A helical tyrosine, flanked by an arginine-bearing loop and a loop rich in methionine and aromatic residues, marked the binding site on the target, a bacterial bacteriocin-protection protein of the YdeI or OmpD-associated family. The binder was a 65-residue, two-helix minibinder. All structures and binding outcomes were predicted by computer, not measured.

Target sequence: MAAAKQSTLKRAKNPMPPFVREALDGEGLMPAYEARPPYQRNDYLGWISRAKLEATRHKRLRQMLDELRGGTAYMNMAWSPGKRPQG

Starting binder: MSPEKERRLERLDAIAERVLMRLGRRRHERVEREGLSDEEANRLGLRVDRTDARFQAIYERVERQ

This is the structural model for those sequences.
Amino acid sequence: MAAAKQSTLKRAKNPMPPFVREALDGEGLMPAYEARPPYQRNDYLGWISRAKLEATRHKRLRQMLDELRGGTAYMNMAWSPGKRPQG
Amino acid sequence: MSPEKERRLERLDAIAERVLMRLGRRRHERVEREGLSDEEANRLGLRVDRTDARFQAIYERVERQ
């Protein structure tokens, strides 16, 4: 008998919470966010939204904003836009 | 919530963050090394999502104690 879980392995698409949109707009970083590959955008939103503690949620939001502003990091890892295959 | 429960949740969150960052780093390094498409890179995030969800379930149980 085939396992029923195969159809539930799709990755969730995370909606942008209002507080994240407000932060991106307030710092003028929405264009930088939209320039990221779709998987990175989805990762950021899920990561921030899943934090149970408010302090952790704010820390994660701040990290995303800093990485967008700097342009060479992703989740505390080196990333270089414009010279990488986008698929 | 007691101060002891609050400290316990903070320690669990720090551990979870370390674990999730290691999984994410391995995924990211594979994406970059193998030049994976966005679709493939997105799919590899399922493992990270699943792990995060398990930590969230632990947090919920601790909150109920």

Each trial applied swaps to the baseline, the best design up to that point. Residues belong to the binder unless assigned to the target.

Trial 1 combined G24E and G45Y, at glycines that grazed target M77 and R11, respectively. The variant showed poorer predicted binding and was dropped. It could not be placed reliably, perhaps because the larger side chains crowded the interface.

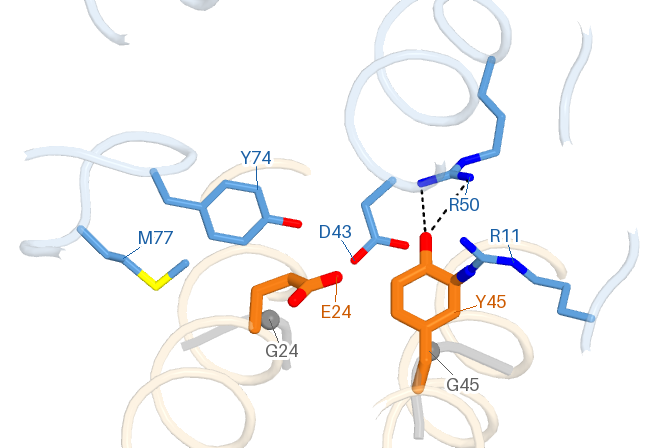
G24E and G45Y near target R11, D43 and M77, with old side chains gray, new ones orange and target residues blue. Each close-up shows one of several predicted models, with close polar atoms joined by dashes; the text follows the consensus of the predictions, so the two can differ.

Trial 2 made A16R, E32Q and N42D. A16 had no steady partner, E32 formed a salt bridge with target R84, and N42 hydrogen-bonded to target R11 and lay against target Y39. Following these swaps, the complex was predicted to be more stable, and the variant became the baseline. The binder shifted, losing those contacts, while R16 met target R50 and E17 engaged target W47 and R50. The new anchoring of helix 1 may have outweighed the losses.

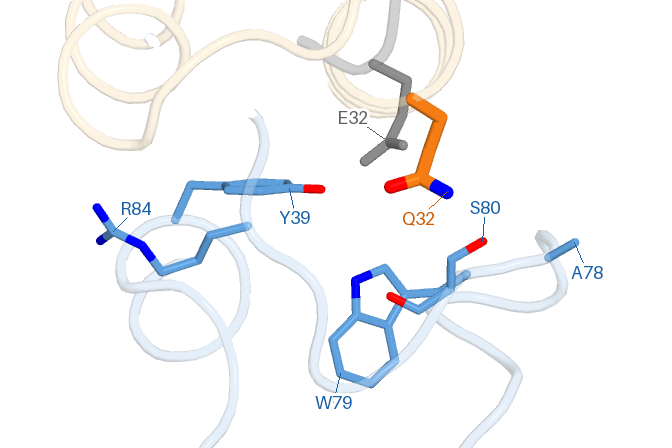
E32Q near target A78, W79, S80 and R84.

Trial 3 paired R27H with R64A, which lay outside the interface. R27 rested on target Y39 and paired with target D43, but sat close to the like charge of target R11. The variant was a keeper, modelled to bind better. H27 held no steady contact, while M21 gained packing against target W47. Relief of repulsion plausibly mattered more than the lost salt bridge, although R27H was not tested alone.

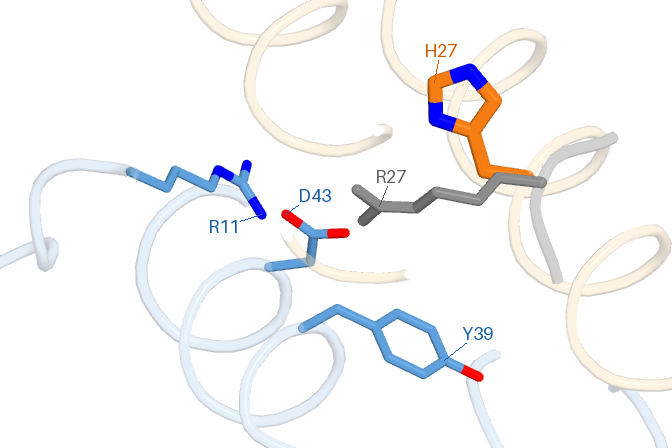
R27H beside target R11, Y39 and D43.

Trial 4 introduced R16E, where arginine had lain along target R50, and Q65A at the free terminus. The pair seemed to hurt predicted binding badly and was discarded. E16 paired with target R60 in a shifted pose, separating E17 from target R50 and M21 from target W47. The added acid may have pulled helix 1 out of register.

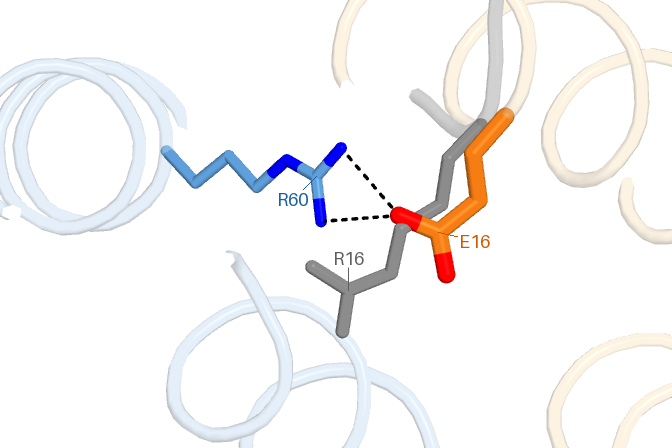
R16E near target R60, with the old binder laid onto the new pose.

Trial 5 tested E17F, M21K and A41K. E17 bridged target R50 and R60, M21 nestled against target W47 and M75, and A41 touched target Y39. The takeaway was that computed binding deteriorated sharply, so the baseline stood. No dependable pose emerged. Removing an acid from two arginines while charging two nonpolar contacts probably mismatched this surface.

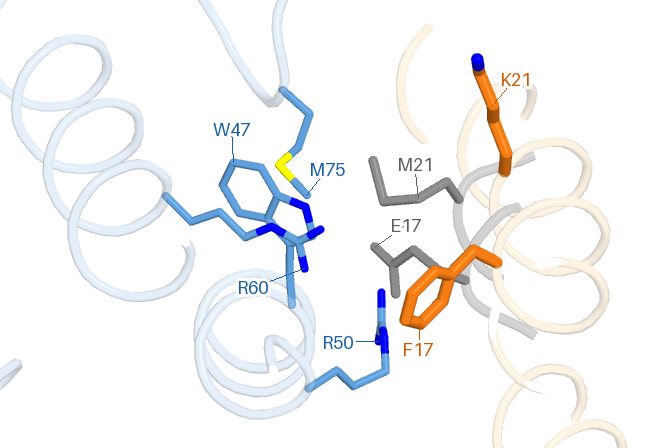
E17F and M21K near target W47, R50, R60 and M75, with the variant laid onto the earlier pose.

Trial 6 made H28R and D42T. H28 hydrogen-bonded to target Y39 and the target A78 backbone, amid target Y74, M77 and W79; D42 skimmed target R11 and P38. When predicted binding was examined, the result was a large loss relative to the baseline. The binder's placement became uncertain, possibly because a long, charged arginine could not replace a compact ring in that pocket.

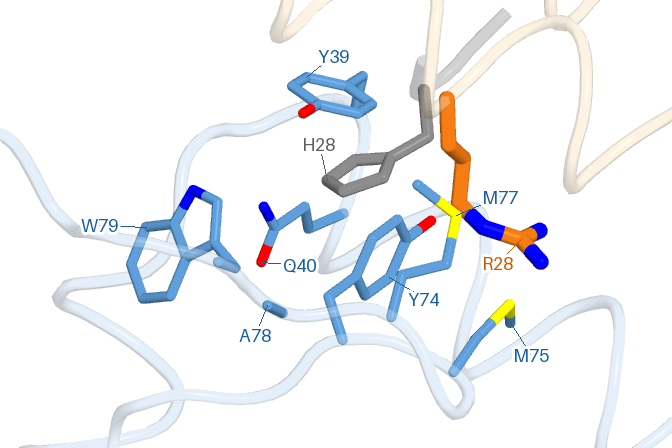
H28R among target Y39, Y74, M77, A78 and W79.

Trial 7 combined R16V, L20I and R43E. R16 and L20 both leaned on target R50, and R43 brushed target Q6. The variant showed much poorer predicted binding and was set aside. The pose moved, neither V16 nor I20 held target R50, and H28 lost its bond to target A78. Side chains branched near the backbone may have suited the helix and its packing less well.

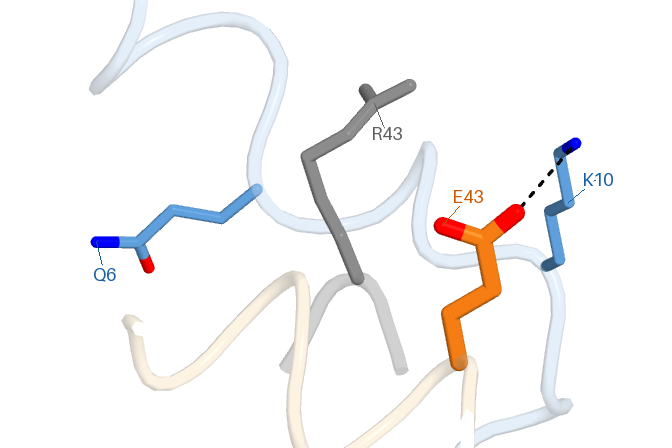
R43E near target Q6 and K10.

Trial 8 introduced E17D, D42E and G45W. E17 paired with target R50 and R60, D42 lightly met target R11 and P38, and the G45 backbone hydrogen-bonded to target R11. Following the swaps, the modelled complex was less stable, and the baseline remained. D17 kept both bridges, E42 bonded to the target Y39 backbone, and W45 reached target R11, Y39 and D43. However, M21 left target M75, suggesting that added bulk disturbed packing elsewhere.

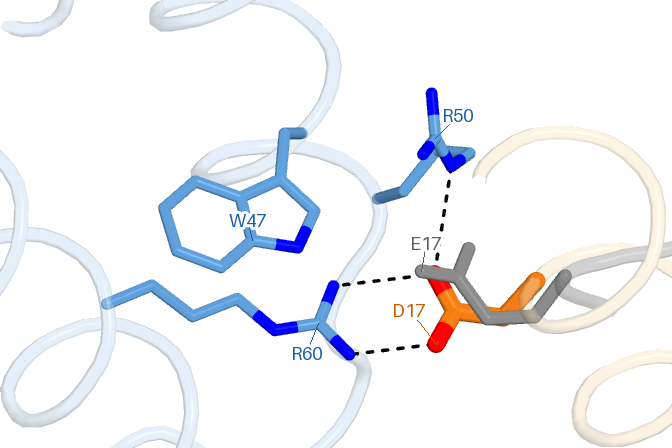
E17D beside target W47, R50 and R60.

Trial 9 made T51V and Y59I, at helix 2 positions without steady target contacts. This variant was kept as the baseline, being predicted to bind better. Neither new side chain engaged the target, although H27 now rested on target Y39. The contacts did not clearly explain the gain.

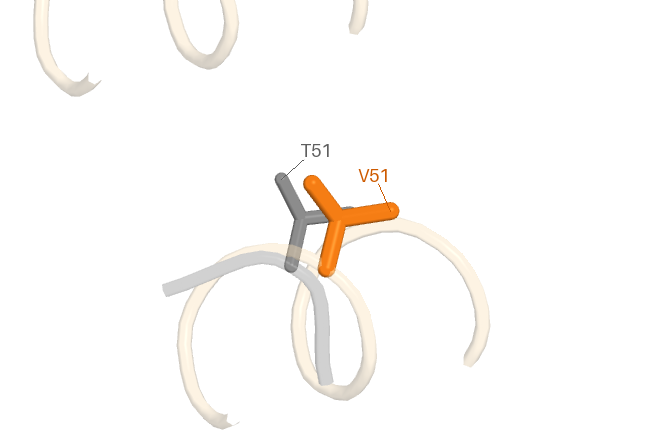
T51V, with no target residue close enough to draw.

Trial 10 tested R7A, H27R and D52A; of the old residues, only H27 had a steady partner, target Y39. The set appeared to harm predicted binding greatly and was rejected. R27 regained its bridge to target D43 but again approached target R11, and M21 lost target W47. Renewed charge repulsion was a likely contributor.

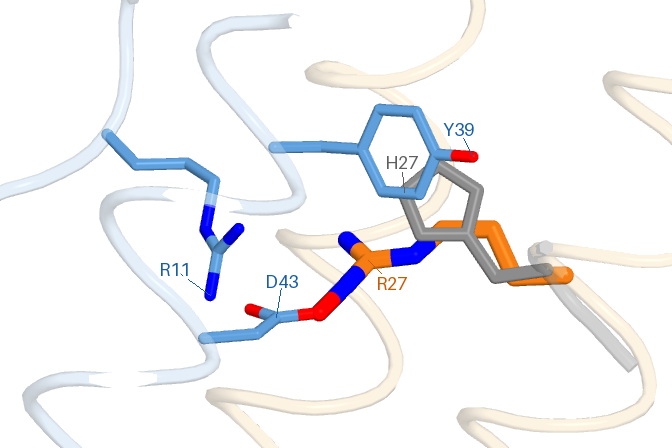
H27R beside target R11, Y39 and D43.

Trial 11 combined H28L, G35D and R43S. H28 occupied its pocket beside target Y39, G35 lay free in the connecting loop, and R43 grazed target T8. In short, expected binding deteriorated severely, and the swaps were dropped. No reliable complex was obtained. Leucine's inability to form side-chain hydrogen bonds may have mattered, as may the loss of a flexible loop glycine.

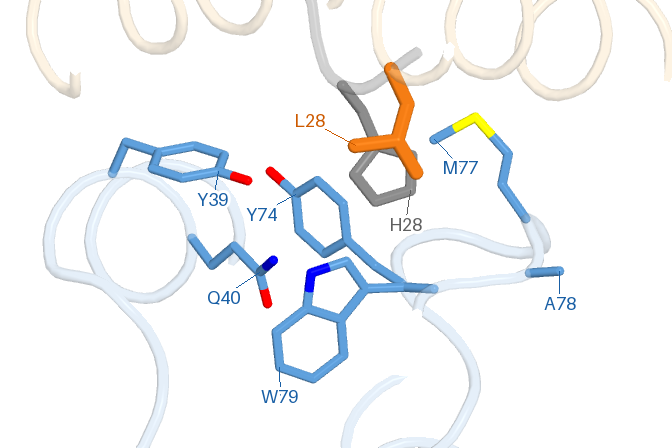
H28L among target Y39, Y74, M77, A78 and W79.

Trial 12 restored two starting residues through H27R and Q32E. H27 had contacted target Y39, and Q32 had skirted the target loop around W79. Predicted binding registered a large loss against the baseline. E32 lay against target W79 without recovering its original salt bridge, and R27 again sat near target R11, consistent with an electrostatic penalty.

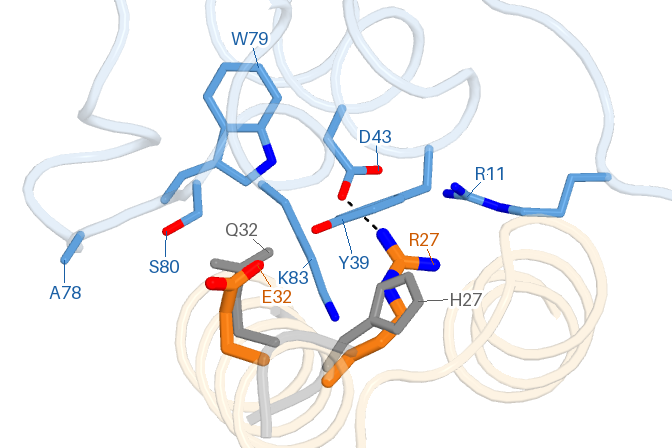
H27R and Q32E near target R11, Y39, D43 and W79.

Trial 13 introduced L20Y, R25Y and L46Y. L20 touched target R50, R25 touched target M77, and L46 lay against target L9 and R11. The variant showed far poorer computed binding and was discarded. Y20 and Y25 kept the same partners, whereas Y46 moved to target T8. The rings may have been too bulky, but the contacts did not account for so large a loss.

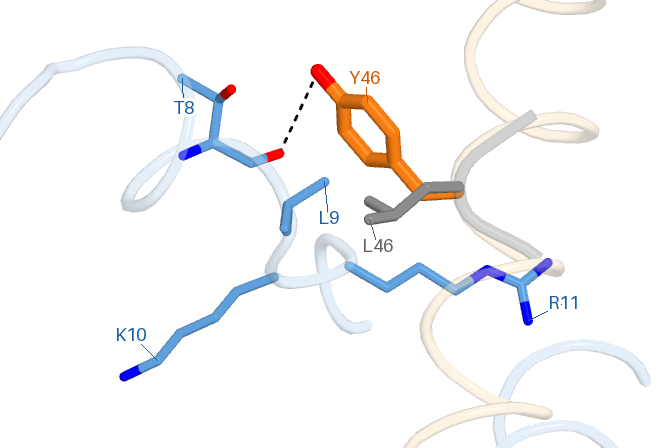
L46Y beside target T8, L9, K10 and R11.

Trial 14 made H27R, H28I and E29D. H27 rested on target Y39, H28 bonded to target Y39 and A78, and E29 brushed target M77. With these swaps, the complex was predicted to be much less stable, leaving the baseline unchanged. I28 touched target Y39 and Y74 without hydrogen bonds, R27 neared target R11, and E17 and L20 both lost target R50. A weakened pocket anchor and repulsion probably acted together.

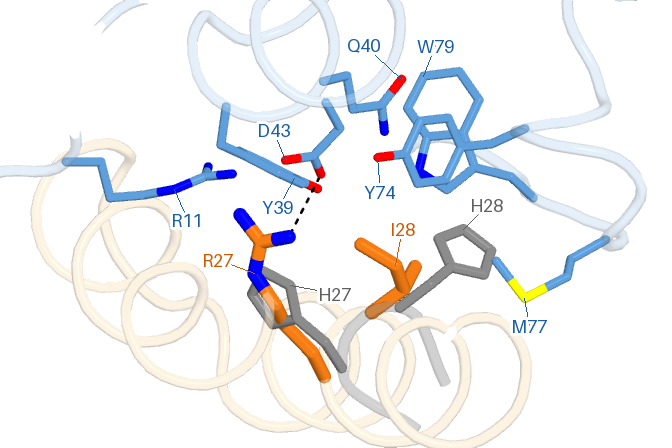
H28I and H27R near target R11, Y39, D43 and Y74.

Trial 15 paired V31M with D42W. V31 sat against target Y39, and D42 loosely bordered target R11, K13, P38 and Y39. The variant was one to drop, modelled to bind far worse. M31 retained target Y39 and W42 packed broadly, but M21 lost target W47 and M75. The tryptophan may have propped the binder away from that hydrophobic patch.

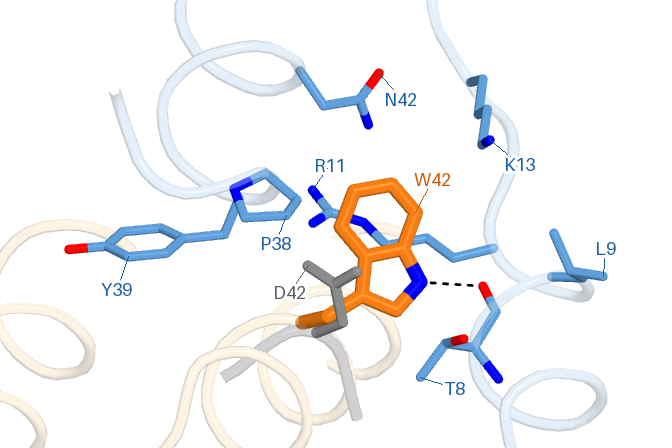
D42W among target R11, K13, P38, Y39 and N42.

Trial 16 tested L20E and V31D, replacing nonpolar contacts with target R50 and Y39, respectively. The pair seemed to hurt predicted binding considerably and was not retained. E20 formed a salt bridge with target R50 and D31 hydrogen-bonded to target Y39, but these bonds may not have repaid the cost of stripping water from two acids.

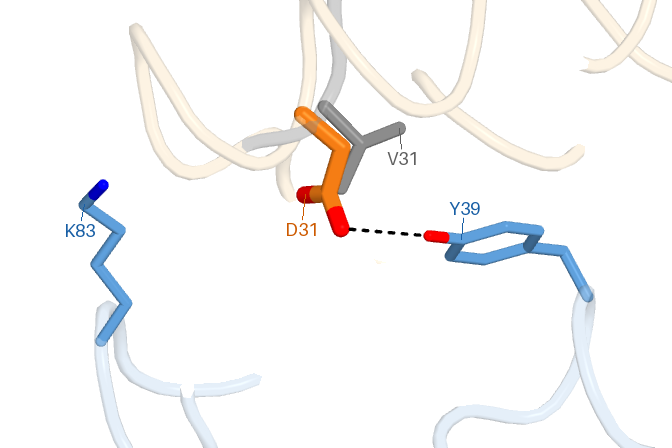
V31D near target Y39 and K83.

Trial 17 combined V19T, E39Q and E60D, all at positions lacking steady target partners. The takeaway was that predicted binding improved greatly, giving a new baseline. Of the new residues, only Q39 even grazed the target, at T8 and L9. Nearby, D42 now hydrogen-bonded to the backbone of target K10 and R11, while A41 lost target Y39 and L46 lost target L9. Better seating of that target loop may explain the gain, though no single swap could be credited.

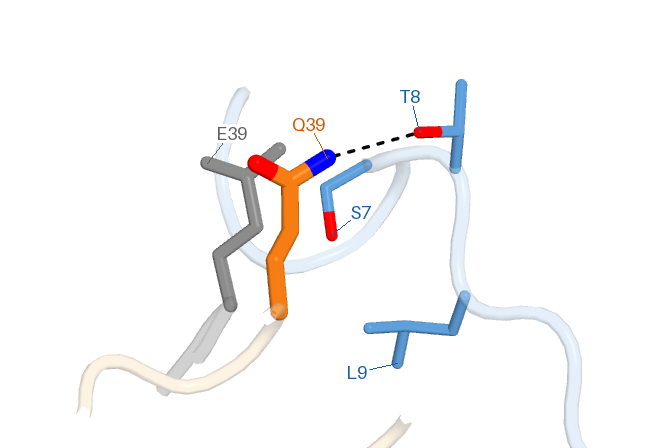
E39Q near target S7, T8 and L9.

Trial 18 introduced H28Y, G35Y and L46H. H28 filled the pocket lined by target Y39, Y74, M77 and W79, G35 skimmed target P85, and L46 lay along target K10 and R11. For modelled binding, the result was a large loss relative to the baseline. No trustworthy pose was found. Tyrosine may have overfilled the pocket, although the other swaps could also have contributed.

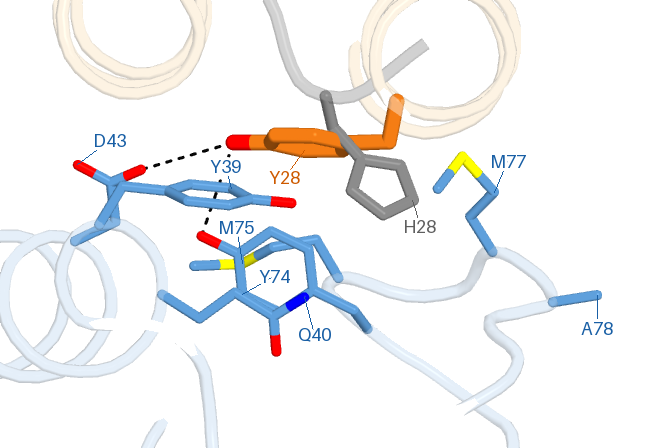
H28Y among target Y39, Y74, M77 and A78.

The best design came from trial 17 and was predicted to bind far better than the start, with a confidently modelled interface. It carried A16R, V19T, R27H, E32Q, E39Q, N42D, T51V, Y59I, E60D and R64A.

Final binder: MSPEKERRLERLDAIRERTLMRLGRRHHERVQREGLSDQEADRLGLRVDRVDARFQAIIDRVEAQ

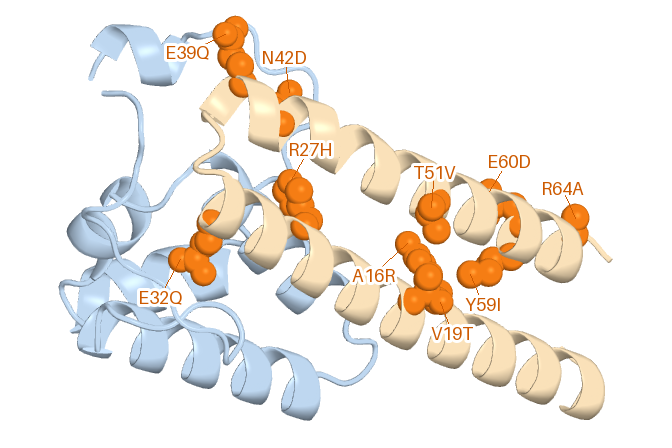
The final complex, with the target pale blue, the binder pale orange and side chains that differ from the start as orange spheres.

On helix 1, the predictions favored an acid at position 17 for target R50 and R60, with nonpolar packing from L20 on target R50, M21 on target W47 and M75, and V31 on target Y39. They also favored histidine at 28, packing and hydrogen-bonding in the aromatic pocket, supported by H27 and Q32. On helix 2, the preferred arrangement set D42 against the target K10 and R11 backbone, L46 alongside those residues, and D38 and D49 opposite target R84 and R11, respectively. Because swaps always came in groups, these preferences remained inferences. The predictions disfavored variants with arginine at 27, any tested replacement of H28, charges at the nonpolar contacts, or bulky rings at 42, 45 and 46, even when these made new local contacts.